The target is the T9SS type A sorting domain-containing protein from Polaribacter atrinae.

Target sequence: MNNFTIKSKEKELIISSKEVIEKVQIYNLLGQNVTTKINLLKQPEVKVNTASFNKGIYIVRVKNSNGSFTKKININ

Starting antibody Fv, with heavy (HC) and light (LC) chains each numbered sequentially: VH: EVQLVESGGGLVKPGGSLKLSCAASGFTFSKYVMSWVRQSPEKRLEWVAEVNQGGDETYYPDTLTGRFTISRDNAKNTLYLEMTSLRSEDTAMYYCASSLNENDYWGQGTLVTVSA VL: DIVMTQSPSSLAVSVGEKVTMSCRSSQSLKIDDTDDNLVAWFQQKPGQSPKMLIYWASKRLSGVPDRFTGSGSGTDFTLTISSVQAEDLAVYYCKQYYDDYTFGGGTKLEIK

Structure prediction before any mutation:
Amino acid sequence: MNNFTIKSKEKELIISSKEVIEKVQIYNLLGQNVTTKINLLKQPEVKVNTASFNKGIYIVRVKNSNGSFTKKININ
Amino acid sequence: EVQLVESGGGLVKPGGSLKLSCAASGFTFSKYVMSWVRQSPEKRLEWVAEVNQGGDETYYPDTLTGRFTISRDNAKNTLYLEMTSLRSEDTAMYYCASSLNENDYWGQGTLVTVSA
Amino acid sequence: DIVMTQSPSSLAVSVGEKVTMSCRSSQSLKIDDTDDNLVAWFQQKPGQSPKMLIYWASKRLSGVPDRFTGSGSGTDFTLTISSVQAEDLAVYYCKQYYDDYTFGGGTKLEIK
């Protein structure tokens, strides 16, 4: 289990973490960084706008004071 | 069909500047992330810059000193790389690249030579 | 930065032979809680730009012949060509995309 959780809604991801999130990166299937601007001030729930994302599999990487953690997700 | 065509390379002296362009066609440019990758004369590949679909987020390797600036003009389907304070180690073939869902696309490159 | 080390630097084989080349990363490239690893393999034929063959360590892109097989996990990864063809003459690169991007130094494949 990674130290953060992700809920996928129609046009957004909601990332919740016990630790303060310092950086969020989102990569598509072939490794391109598709990350959009993210408001990190609204914790513990960080919202990522995915309206511009194609449907498919993505990798979310979260960096905090403890390191870098990843999770594979599907955007429908 | 998808085409990526780089331009703007050439011979420049150390300390100089160049701005590279990449003209994109055959796909909806604004939907895809764009990258610059360079290849040294020794054939080493190095990622140098990436910009997201809208142009609002840019990324660079930690090892670069901030001398390169990537940008895009989605109205003109054009990717740019502005390079300043050029050094001999920046001599390379510069490729623009993107991945569409099922395929990976690179241009043919533009040569940058930094020499006294 | 994550260092990617490829070996051998070059090799020469005859058509029909099996080829194995390796790529080692300085840290794990595994997606947490999965069997997926963030490694790609590229082929660069003489005079051409690089072309991705394999993503996520083992998944072939569309149109890539099934003689190309990627394998490995964590820090150790392998590209295997089961029966080399003349058109496989190229330099092969691995790339990590776990944190930023770094390429290995390449393995040059020559055909005898």

All structures here are modeled, so every effect on binding is a prediction, not a measurement.

## Mutant 1

LC Y97 in CDR-L3 rests against target L30 and G31. What does LC Y97I do?

Result: Computed binding goes up, and this becomes the current lead. Isoleucine keeps the same partners, so an aliphatic side chain may simply fit better beside target L30.

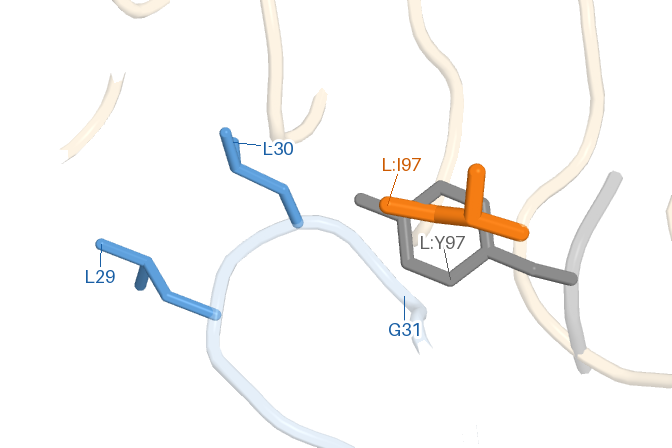
LC Y97I with target L29, L30 and G31: old side chain gray, new one orange, target residues blue. The close-ups each come from a single predicted structure, whose polar contacts are dashed; the text goes by what most predictions agree on, which may be fewer bonds.

## Mutant 2

Framework residue LC Y55 lies against target L29 and L30. How does LC Y55I fare?

Result: It is predicted to bind far more weakly and is dropped. Isoleucine reaches only L30, suggesting that the ring is needed to span both leucines.

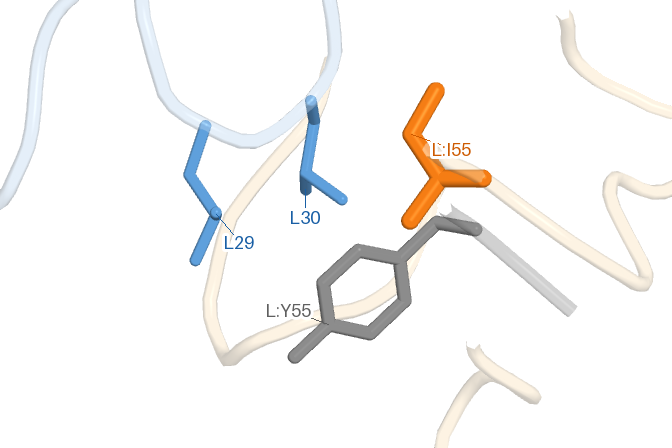
LC Y55I with target L29 and L30.

## Mutant 3

HC S99 (CDR-H3) touches target L30 and Q32, while LC D36 (CDR-L1) forms a salt bridge with target K72. What follows from HC S99A with LC D36S?

Result: Computed binding goes down, so the current lead stays. Alanine keeps its packing and adds a backbone hydrogen bond to Q32, but LC S36 only grazes K72. The lost charge pair may be responsible, though neither replacement is tested alone.

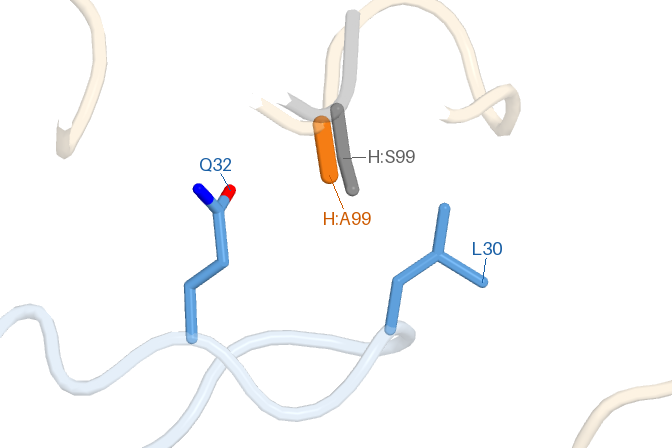
HC S99A with target L30 and Q32.

## Mutant 4

LC I31 (CDR-L1) contacts target I59, T70 and K71. LC W56 (CDR-L2) covers target L29, I57, I59 and K72 and hydrogen-bonds to the L29 backbone. LC Y101 (CDR-L3) bonds to the target backbone at G31 and Q32. What does LC I31W/W56L/Y101H do?

Result: The mutant is predicted to bind more weakly and is set aside. LC W31 loses K71, L56 keeps only L29 packing, and H101 scarcely reaches G31. New HC contacts apparently cannot offset the combined losses.

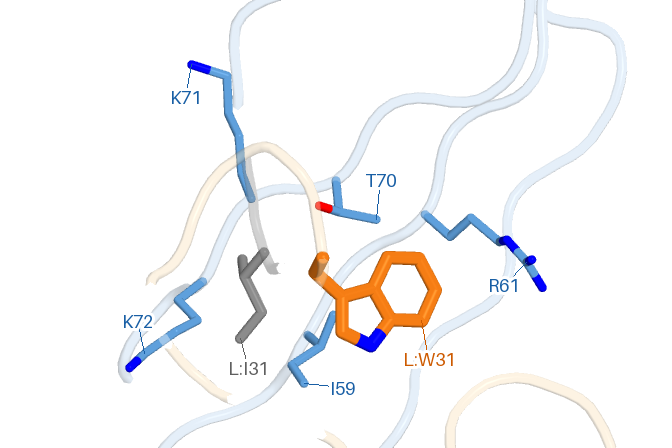
LC I31W with target I59, T70 and K71.

## Mutant 5

LC D32 (CDR-L1) hydrogen-bonds with target T70, and LC W56 covers the hydrophobic patch around target L29 and I59. What about LC D32H/W56L?

Result: Computed binding falls sharply, and neither replacement is kept. Histidine meets target N2 instead of T70, while leucine only brushes L29 and I59. Either loss could matter.

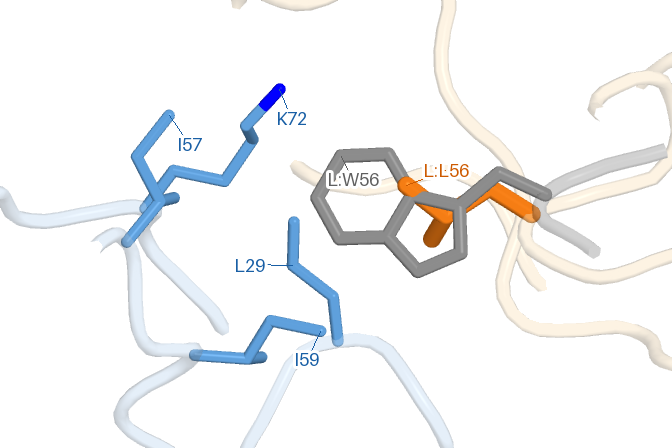
LC W56L with target L29, I57, I59 and K72.

## Mutant 6

HC E102 (CDR-H3) leans on target L29. Does the shortening in HC E102D matter?

Result: Computed binding is essentially unchanged, and the current lead stays. Aspartate still touches L29, so the extra length seems unimportant.

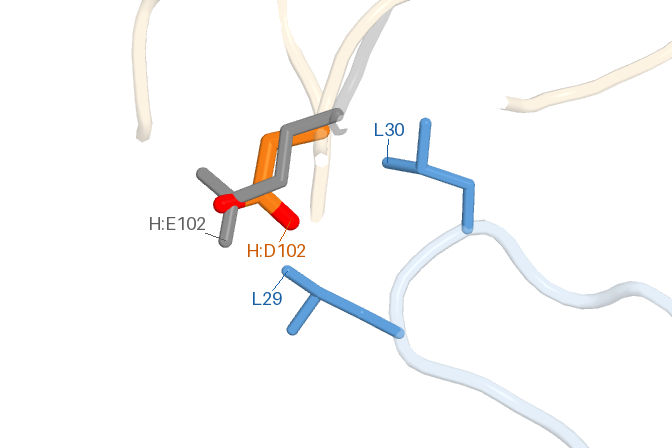
HC E102D with target L29 and L30.

## Mutant 7

LC K30 (CDR-L1) grazes target T70, LC Y55 covers target L29 and L30, and LC D99 (CDR-L3) forms salt bridges with target R61 and K63. How does LC K30S/Y55S/D99R fare?

Result: It is predicted to destabilize the complex greatly and is dropped. No reliable bound arrangement emerges, so contacts cannot explain this. Removing the ring and placing arginine near positive charges are both plausible causes.

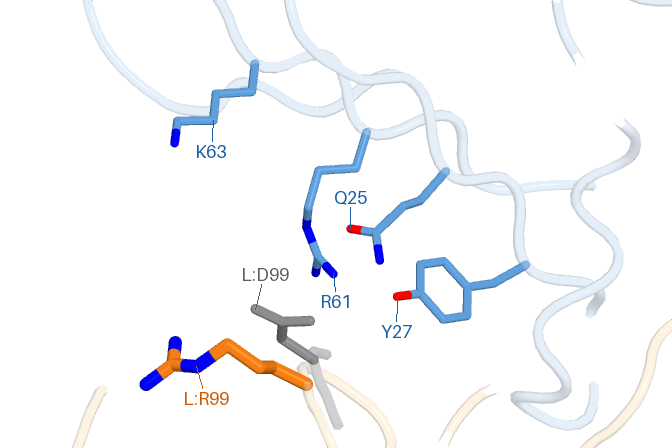
LC D99R with target Q25, Y27, R61 and K63.

## Mutant 8

HC E50 (CDR-H2) hydrogen-bonds to the backbone of target N33, and LC D99 pairs with target R61 and K63. What does HC E50D with LC D99P do?

Result: Computed binding goes down steeply, leaving the current lead in place. HC D50 keeps the N33 bond. Proline sits against target Q25, Y27 and R61 without salt bridges, and neighboring LC Y98 loses its backbone bond to R61. Packing may be a poor substitute for polar pairing here.

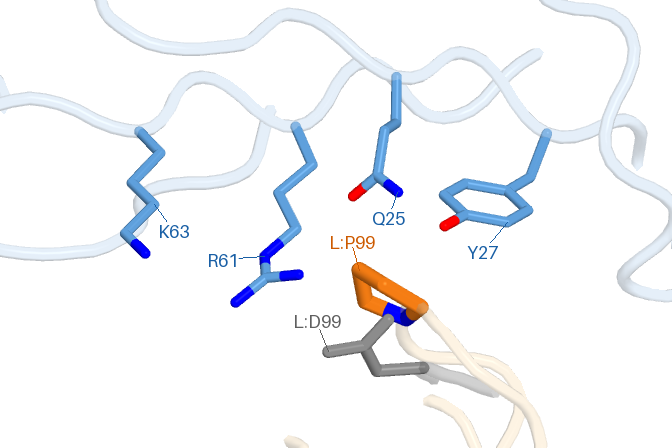
LC D99P with target Q25, Y27, R61 and K63.

## Mutant 9

HC E102 touches target L29, LC I31 meets target I59, T70 and K71, and LC Y98 (CDR-L3) lies against target R61 and T70. What follows from HC E102D with LC I31S/Y98L?

Result: The mutant is predicted to bind much more weakly and is discarded. HC D102 only skims target L30, serine trades packing for a T70 hydrogen bond, and leucine retains just the backbone bond to R61. Since HC E102D alone is neutral, the lost LC packing is the likelier cause.

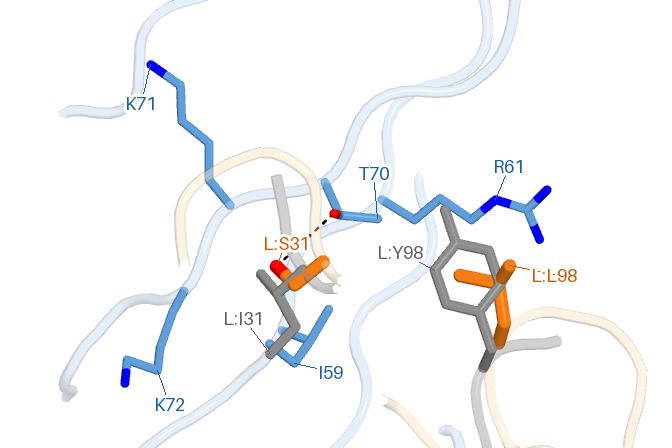
LC I31S/Y98L with target I59, R61, T70 and K71.

## Mutant 10

LC Y55 spans target L29 and L30. What happens with a small amide, in LC Y55N?

Result: Computed binding drops heavily, so tyrosine stays. The model gives no trustworthy placement to inspect, but as with isoleucine, losing the broad ring probably matters.

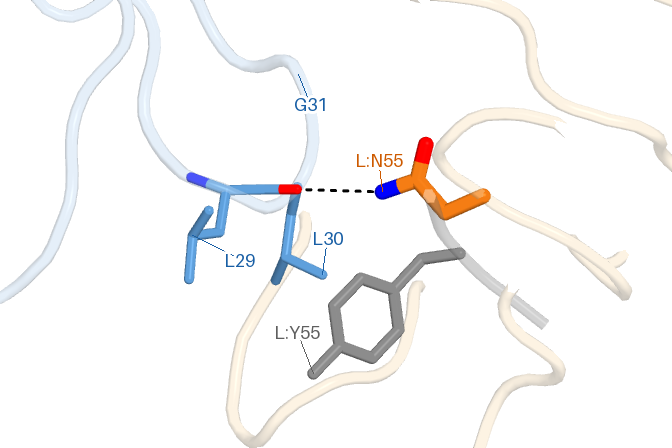
LC Y55N with target L29, L30 and G31.

## Mutant 11

HC Y59 (CDR-H2) touches target N33 and bonds to the target T35 backbone. LC Y101 bonds to the backbone of target G31 and Q32. How does HC Y59H with LC Y101N fare?

Result: The pair is predicted to stabilize the complex and joins the current lead. Histidine keeps N33 contact and asparagine the G31 bond. LC D99 gains hydrogen bonds to target Q25 and Y27 but loses its K63 salt bridge. Smaller side chains may let the loops settle differently, though these mixed changes offer no clear explanation.

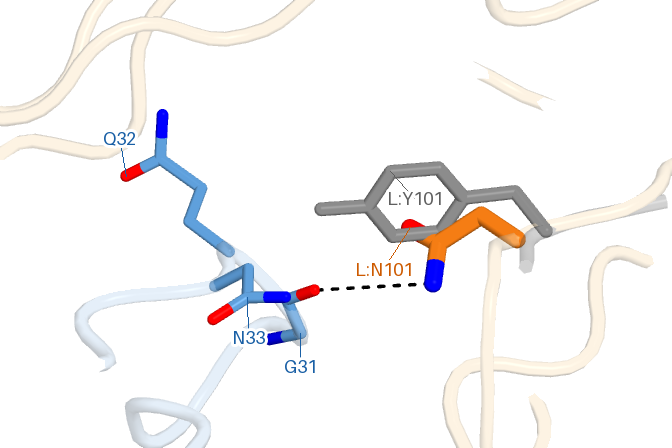
LC Y101N with target G31, Q32 and N33.

## Mutant 12

HC E57 (CDR-H2) contacts target T36 and K37, HC L100 (CDR-H3) has no consistent partner, and LC D99 meets target Q25, Y27 and R61. What does HC E57Q/L100E with LC D99E do?

Result: This mutant is predicted to bind more tightly and becomes the current lead. HC Q57 keeps only T36, HC E100 hydrogen-bonds to target N54, and LC E99 bonds to Q25 and restores the salt bridge with target K63. The added polar contacts may help, but no single replacement can be credited.

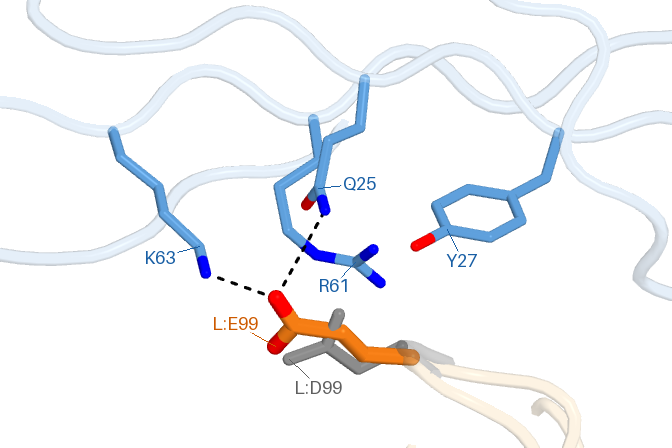
LC D99E with target Q25, Y27, R61 and K63.

## Mutant 13

HC Q53 (CDR-H2) skims target V34, S52 and F53, LC D33 (CDR-L1) bonds to target N2, and LC W56 covers target L29, I57, I59 and K72. What about HC Q53M with LC D33E/W56V?

Result: Computed binding goes far down, and the current lead holds. Methionine settles against V34 and F53, but glutamate loses the N2 bond and valine reaches only L29. Every mutant lacking LC W56 is predicted to bind more weakly, which implicates the tryptophan without isolating it.

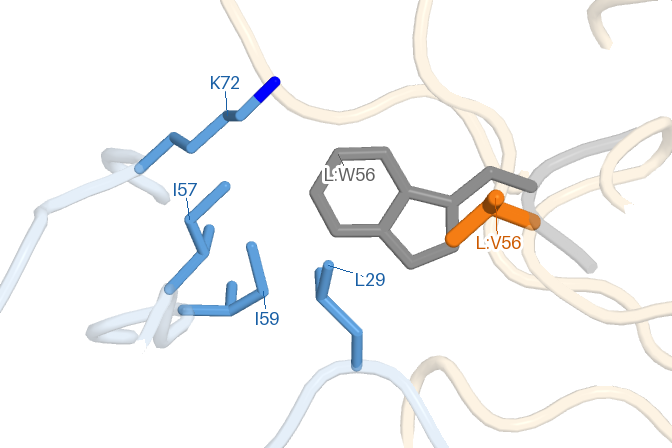
LC W56V with target L29, I57, I59 and K72.

## Mutant 14

LC I31 rests on target I59, T70 and K71. What does adding a charge with LC I31D do?

Result: It is predicted to destabilize the complex and is not kept. Aspartate gains a salt bridge to target R61 and a T70 hydrogen bond, but leaves I59 and K71, while LC D32 loses its hold on T70. The original contacts seem worth more than the new ones.

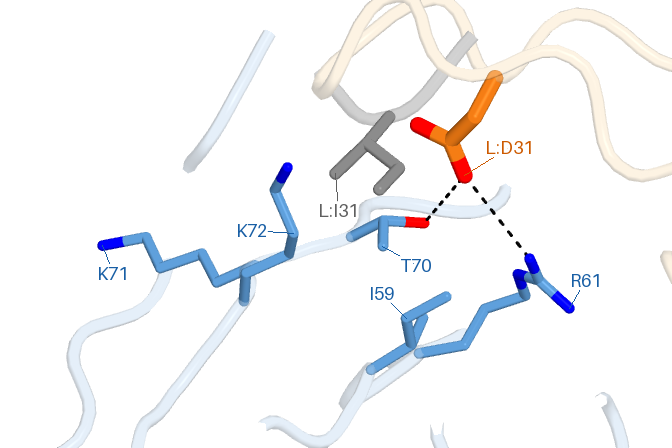
LC I31D with target I59, R61, T70 and K71.

## Mutant 15

HC V33 (CDR-H1) touches target Q32 and V34, and its backbone bonds to Q32. How does HC V33A fare?

Result: Computed binding stays about level, and valine is retained. Alanine preserves the Q32 contacts, suggesting that V34 packing adds little.

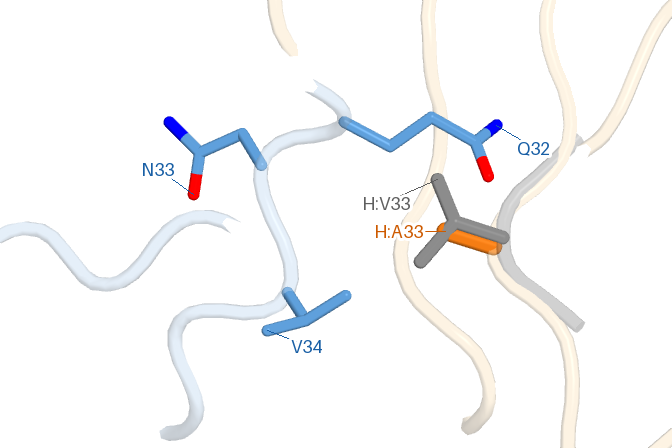
HC V33A with target Q32, N33 and V34.

## What the predictions favor

The best design, mutant 12, carries HC E57Q/Y59H/L100E and LC Y97I/D99E/Y101N. It is predicted to bind far more tightly than the start, with a confidently modeled interface.

Final sequence: VH: EVQLVESGGGLVKPGGSLKLSCAASGFTFSKYVMSWVRQSPEKRLEWVAEVNQGGDQTHYPDTLTGRFTISRDNAKNTLYLEMTSLRSEDTAMYYCASSENENDYWGQGTLVTVSA VL: DIVMTQSPSSLAVSVGEKVTMSCRSSQSLKIDDTDDNLVAWFQQKPGQSPKMLIYWASKRLSGVPDRFTGSGSGTDFTLTISSVQAEDLAVYYCKQIYEDNTFGGGTKLEIK

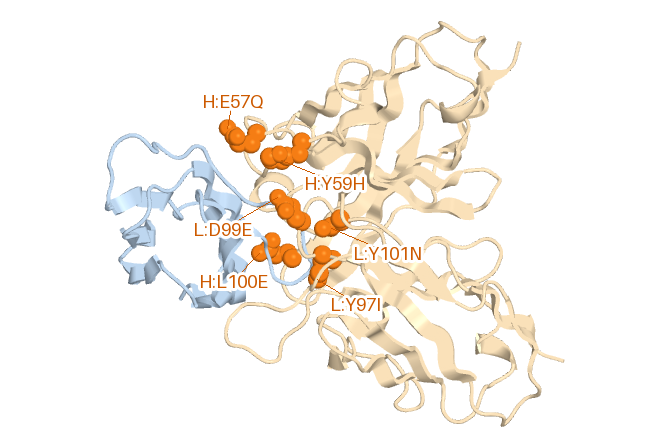
The final complex, with the target pale blue, the binder pale orange and changed side chains as orange spheres.

The predictions favor covering the target's hydrophobic L29, L30, I57 and I59 with large aromatics at LC 55 and 56 and isoleucines at LC 31 and 97. Around this patch, they favor acidic side chains: LC D36 for target K72, LC E99 for target K63, LC D32 for target T70 and HC E100 for target N54. Along target G31 to N33, they prefer the smaller polar pair HC H59 and LC N101 to tyrosines, while HC V33, E50 and S99 supply hydrogen bonds.

Trimming HC 33 or 102 appears tolerated. The predictions argue against shrinking LC Y55 or making LC I31 polar and, on evidence from combined replacements only, against shrinking LC W56 or removing the negative charge at LC 36 or 99.